A methionine on a beta strand, with a phenylalanine beside it and helices and loops around it, marks the site on our target, a bacterial dinitrogenase iron-molybdenum cofactor biosynthesis domain-containing protein.

The target sequence: MKILVTTEGENLQAQLDVRFGRAKNFLVYSTDTMKWNIVDNQDNQDAGHGAGVSSAQKVVDLGVTAVVSGHFGPKAYEVLSAAKIMMFSTSDCTVEEAIDRHRNGKLPLVTTPKEPQSH

The starting minibinder, 92 residues long: QRRAALSEAEIAEAIANLRSFANQARDLLRERPDVYDMIVSYFRYHVRGFFKRSRSGFSAEQRSELKTLGGELVNFAERQGIDFDELLRLLR

The predicted pose of the binder on its target:
Amino acid sequence: MKILVTTEGENLQAQLDVRFGRAKNFLVYSTDTMKWNIVDNQDNQDAGHGAGVSSAQKVVDLGVTAVVSGHFGPKAYEVLSAAKIMMFSTSDCTVEEAIDRHRNGKLPLVTTPKEPQSH
Amino acid sequence: QRRAALSEAEIAEAIANLRSFANQARDLLRERPDVYDMIVSYFRYHVRGFFKRSRSGFSAEQRSELKTLGGELVNFAERQGIDFDELLRLLR
């Protein structure tokens, strides 16, 4: 299973970024191999419009099954949900802590968008 | 090492988390029946993971609750032709 965590940094000790659409980086983690890599998302960090959709489409292209972040806008939610990608929310943790919370079933499933999305 | 066995309290918490997930999943599946494979895969992944990390497996009450939660998902999934017998074996 490949999961994606939005992060401010470039390793497992980096902080979770609660902003899905404007997150600086994506950390893609394989639960089977425990290997991971960083995907740059800085183009969307400062975008005016469409950051959520653009970020969500980039995630879809990565082939992950789940995303761990804090806040998903309505358009990002639509794109990720249509691609059958599960969304989980958390805050105030490192990437490694977020992965551990997911492994232990502690993260609530996101079933509705939390914040309005700009077009 | 990273596989330290779960205590009875940790297993009870894990099952409570799966109950919460199943309730949220049923709400989602009413609007999005097409994501049922994703939901089933998540449930199976975590049940298997918790069972492997338990020292004594699940109690009779815990197995009964997991069968109820799995049965609700199985009823929906059976419309889609999914076989849950493997999941039920993991709960023994």

All structures here are modeled, and the effects on binding are computed estimates that no experiment has tested.

That central pair is the target's Met86 and Phe88, covered by Tyr42 from binder helix 2. Binder helix 1 lies against target Leu109, and the connecting loop meets target Ser81 and Lys84. Each step mutates the reference, meaning the best binder so far.

Ala14Met + Arg32His + Ile39Val + His46Val increases predicted affinity and becomes the reference. In the binder loop, His32 still touches target Ser81 but lacks arginine's hydrogen bonds. On helix 2, position 46 trades a hydrogen bond to the target's His102 backbone for packing against Gly105, and binder Tyr42 now bonds to that backbone. Binder Val39 only grazes the target, and Met14 has no lasting contact. No single mutation can take the credit.

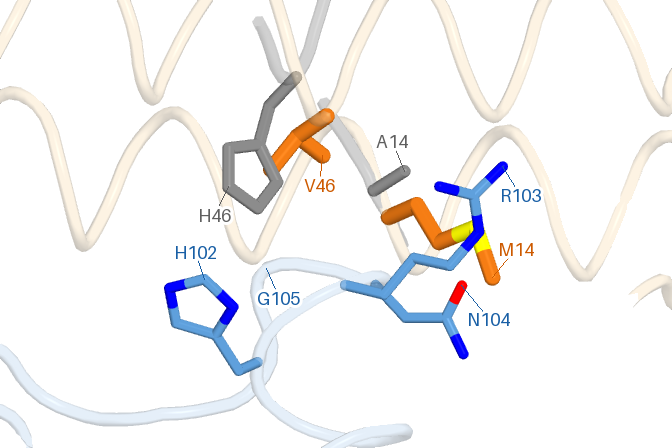
His46Val and Ala14Met, old side chains gray and new ones orange, with target His102 through Gly105 in blue. Each close-up shows one of several predicted models, with close polar atoms joined by dashes; the text follows the consensus of the predictions, so the two can differ.

Val35Met is predicted to strengthen binding and is carried forward. Valine in this loop touches only target Lys84, while methionine also reaches Ile85 and Met86. The longer, flexible side chain probably covers nonpolar surface that valine cannot reach. Binder Asp27 also gains contact with target Thr111.

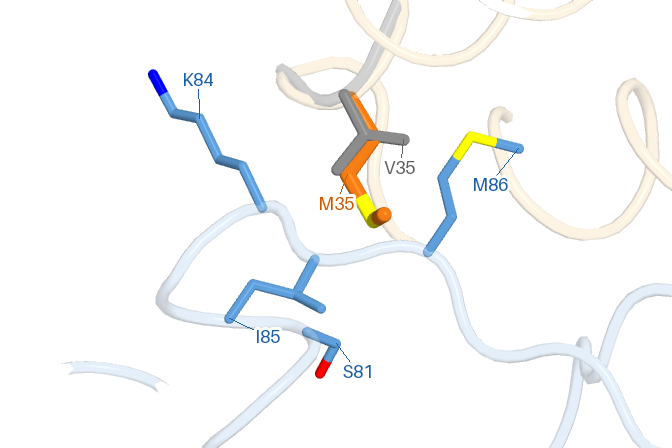
Val35Met with target Ser81, Lys84, Ile85 and Met86.

Met38Pro leaves predicted affinity about the same, so the reference stands. The residue keeps target Met86 and gives up Thr65, which seems dispensable. Position 38 lies near the start of helix 2, where proline is generally easier to accommodate than in mid-helix.

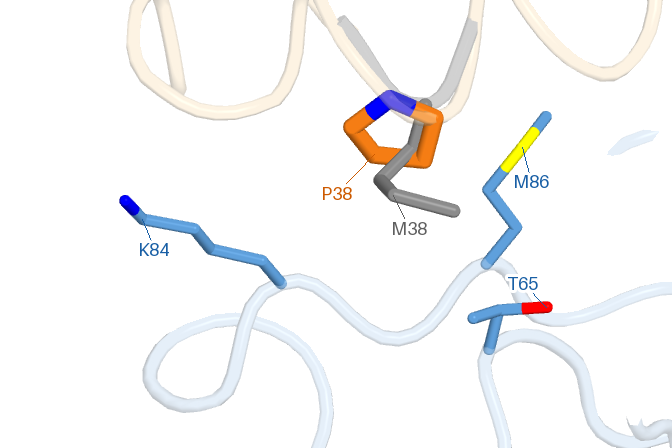
Met38Pro with target Thr65, Lys84 and Met86.

Asp34Phe + Met35Gln + Phe50Met ranks level with the reference and is not kept. Binder Phe34 stays against target Lys84 and adds a hydrogen bond through its own backbone. Gln35 exchanges methionine's packing for hydrogen bonds to target Ser81, which binder His32 leaves. Position 50 has no stable contact either way. New polar contacts may offset the lost packing.

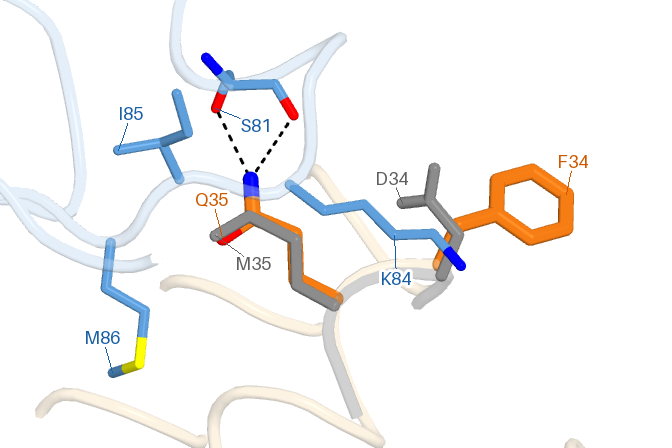
Met35Gln and Asp34Phe with target Ser81 and Lys84 through Met86.

Gln24Asn makes little difference to predicted binding, and glutamine stays. The shorter amide on helix 1 loses the hydrogen bond to the target's Leu109 backbone but rests against both Leu109 and Thr111. That bond appears replaceable when packing remains.

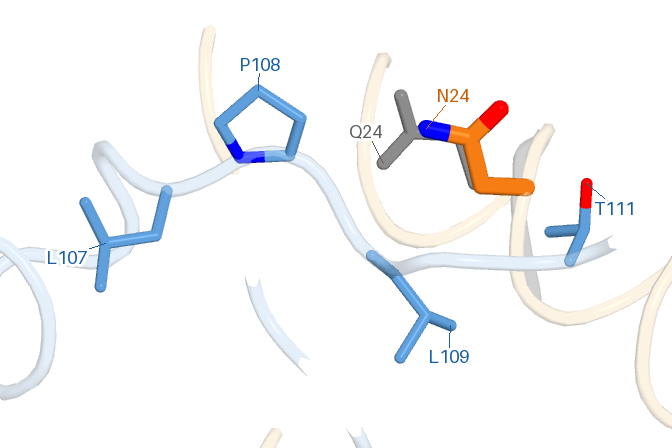
Gln24Asn with target Leu107, Pro108, Leu109 and Thr111.

With Tyr45Asp, predicted affinity decreases. The tyrosine on helix 2 lies against target Met1, Thr31, His102 and Arg103. Aspartate still touches the first two and hydrogen-bonds to Thr31 and His102, but it brings a negative charge near the target's Asp32. Contacts shift elsewhere too: binder Glu13 gains a salt bridge to target Lys106, while binder Tyr42 loses its bond to the target backbone. Losing the ring and adding repulsion probably outweigh the new polar contacts.

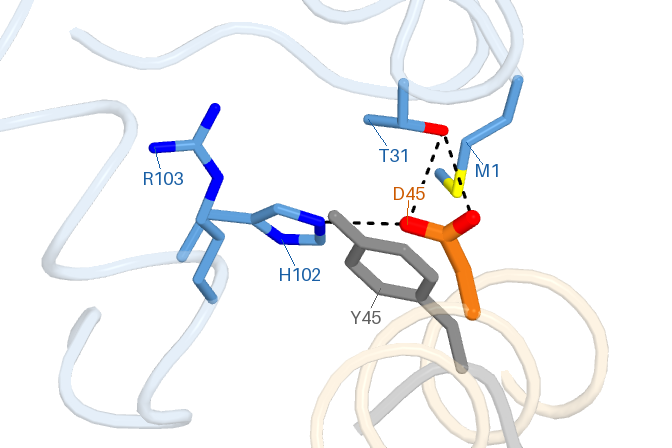
Tyr45Asp with target Met1, Thr31, His102 and Arg103.

Met14Pro + Phe21Trp + Asp27Ala + Leu28Val brings a large predicted loss, and the binder sits differently. Whereas binder Phe21 touches target Met86 and Leu109, tryptophan meets Phe88, His102 and Gly105. Binder Ala27 loses target Thr111, while Val28 keeps leucine's partners. The bulkier ring or a proline within helix 1 could drive the rearrangement.

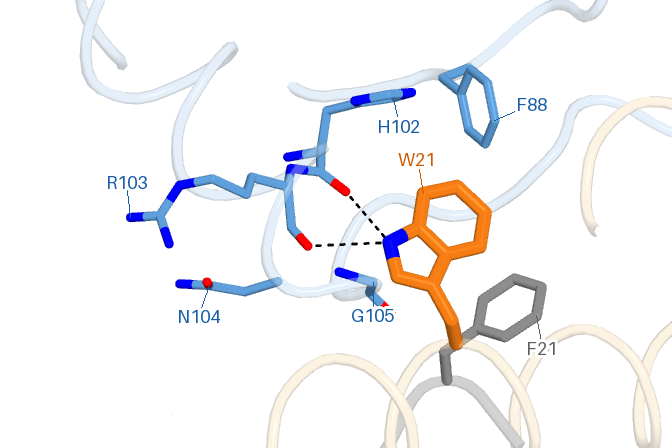
Phe21Trp with target Phe88 and His102 through Gly105, the old binder laid onto the new pose.

Gln24Leu + Leu28Ala + Met38Phe + Arg53Tyr ranks far worse. The binder cannot be placed reliably, so its new contacts are unknown. In the reference, Gln24 and Leu28 hold target Leu109, Met38 touches target Met86, and Arg53 hydrogen-bonds to target Asn104. Disturbing both helices at once may remove too much support.

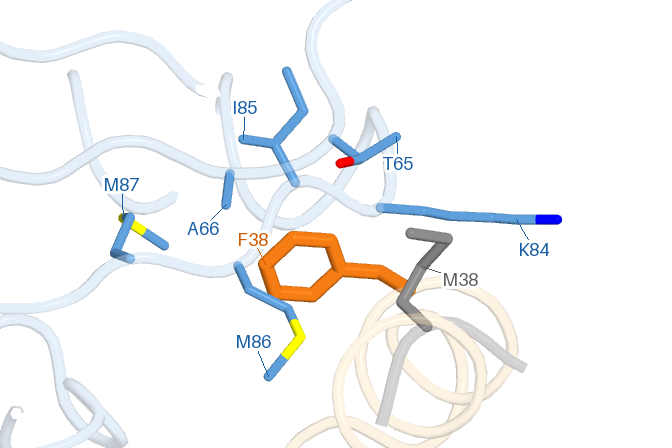
Met38Phe with target Thr65 and Lys84 through Met87, the variant laid onto the reference pose.

Asp34Pro + Tyr45His + Phe50Leu + Arg53Met is predicted to weaken binding greatly, and no dependable arrangement emerges. Replacing binder Tyr45 is a plausible cause, given the aspartate result. However, proline also constrains the loop beside target Lys84, and methionine cannot reproduce arginine's hydrogen bond to target Asn104.

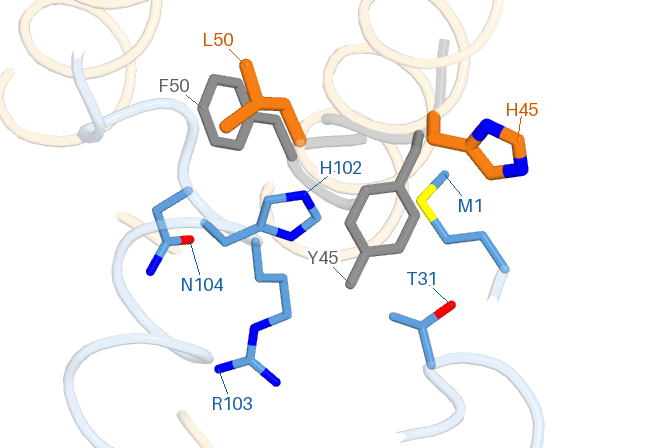
Tyr45His and Phe50Leu, laid onto the reference pose, with target Met1, Thr31 and His102 through Asn104.

Asp27Glu is essentially neutral in the prediction and is not adopted. The longer acid on helix 1 keeps its contact with target Thr111 and adds a hydrogen bond to it. Competition from water may make such a bond worth little.

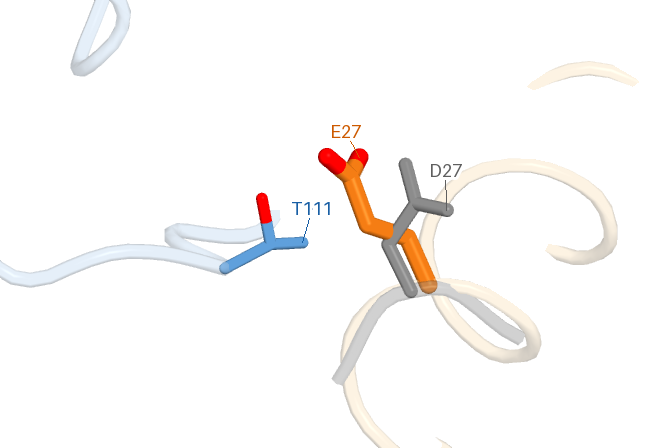
Asp27Glu with target Thr111.

Glu31Arg ranks about the same, leaving the reference unchanged. Glutamate at this end of helix 1 has no consistent partner, whereas arginine reaches target Thr112. This peripheral contact seems to add little by itself.

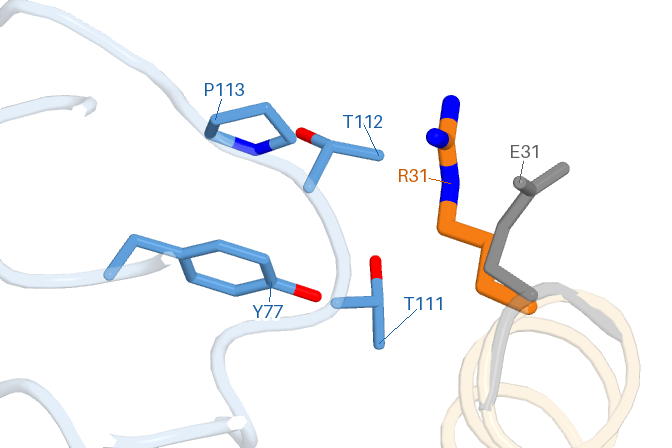
Glu31Arg with target Tyr77 and Thr111 through Pro113.

For Asp34Glu + Tyr45Phe + Val46Ala, predicted affinity decreases sharply, with no trustworthy model of the complex. The mutations look conservative, yet they lengthen the acid beside target Lys84, remove the tyrosine hydroxyl, and shrink the side chain against target Asn104 and Gly105. The neighboring changes on helix 2 may compound each other, but this step cannot separate them.

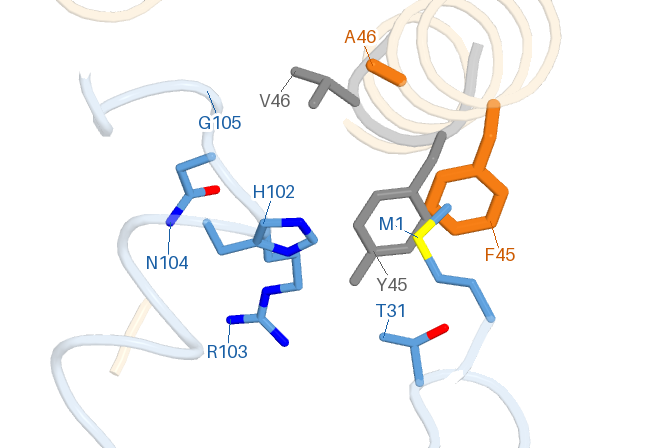
Tyr45Phe and Val46Ala, laid onto the reference pose, with target Met1, Thr31 and His102 through Gly105.

Gln24Met + Leu28Lys + Met35Leu gives a large predicted loss. Binder Met24 only brushes target Leu109, and Lys28 bonds to that residue's backbone in place of leucine's packing. Binder Leu35 leaves target Lys84, Ile85 and Met86 for Thr111, and binder Phe21 also loses Met86. Poorer nonpolar coverage of both patches is a likely explanation.

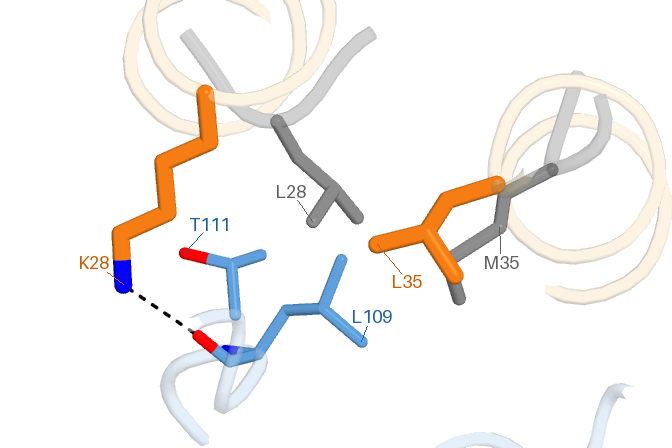
Leu28Lys and Met35Leu with target Leu109 and Thr111, the old binder laid onto the new pose.

Phe21Leu + Val39Ala + Arg53Tyr ranks worse. Binder Leu21 keeps target Leu109 but no longer reaches Met86, which position 39 only grazes before and after. Tyr53 loses the hydrogen bond to target Asn104. These losses may outweigh any relief from removing a positive charge near target Arg103.

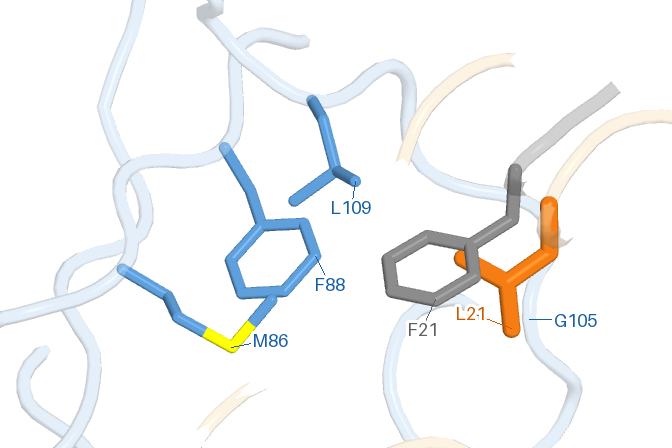
Phe21Leu with target Met86, Phe88, Gly105 and Leu109.

Met35Gln + Tyr45Ser + Asn75Ala is predicted to weaken binding severely. Binder Gln35 retains only target Lys84, and Ser45 holds none of tyrosine's contacts. Position 75, on helix 3, has no regular target partner either way. Since Gln35 is tolerated in another combination, suspicion falls mainly on the missing tyrosine, though it is not isolated here.

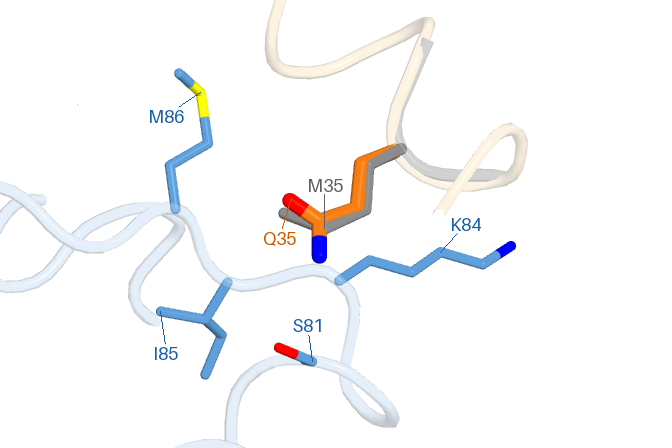
Met35Gln with target Ser81, Lys84, Ile85 and Met86.

Arg2Pro + Glu31Arg + Met38Pro yields a predicted gain and becomes the reference. Binder Arg31 reaches target Thr112, and Pro38 keeps target Met86 while losing Thr65, just as when each is neutral alone. Position 2, in a loop, has no lasting target contact before or after. The contacts do not explain the gain, which could come from Pro2 or from the combination.

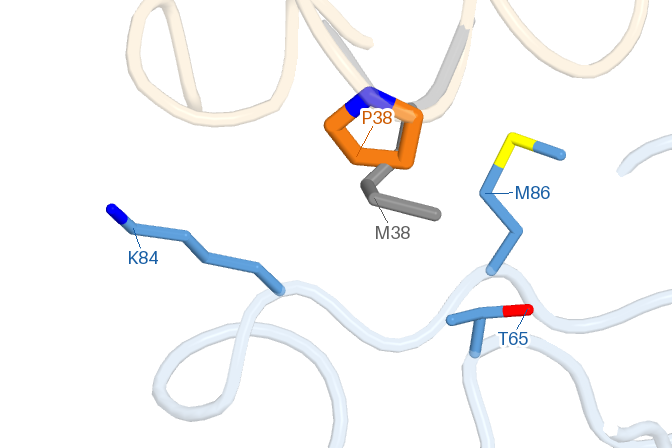
Met38Pro with target Thr65, Lys84 and Met86.

This design is the best overall and ranks far better than the start, with a confidently predicted interface. It carries Arg2Pro + Ala14Met + Glu31Arg + Arg32His + Val35Met + Met38Pro + Ile39Val + His46Val.

The final sequence: QPRAALSEAEIAEMIANLRSFANQARDLLRRHPDMYDPVVSYFRYVVRGFFKRSRSGFSAEQRSELKTLGGELVNFAERQGIDFDELLRLLR

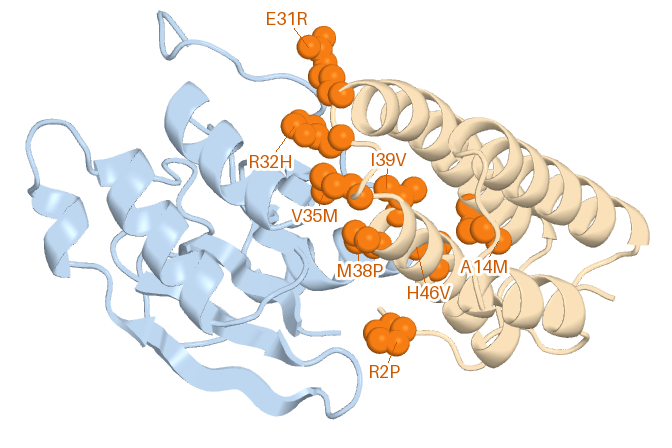
The final complex, target pale blue and binder pale orange, with side chains that differ from the start as orange spheres.

For this target, the predictions favor broad nonpolar and aromatic packing. On binder helix 2, they favor tyrosine at 45, against target Met1, Thr31, His102 and Arg103. Every variant replacing it ranks worse, although only aspartate is tested alone. Binder Tyr42, never mutated, covers target Met86 and Phe88 and bonds to the His102 backbone. In the loop, position 35 favors methionine's reach over valine, with glutamine tolerated in one combination.

On helix 1, the best designs keep Phe21, Leu28 and an amide at 24 around target Leu109. They also keep Val46 and Arg53 on helix 2, beside target Gly105 and Asn104, though support for these positions comes mostly from combined mutations. Binder positions 27, 31 and 38 each tolerate the single substitution tried. The predictions argue against a small or acidic residue at 45, against disturbing several packing residues together, and against counting on extra hydrogen bonds to improve binding.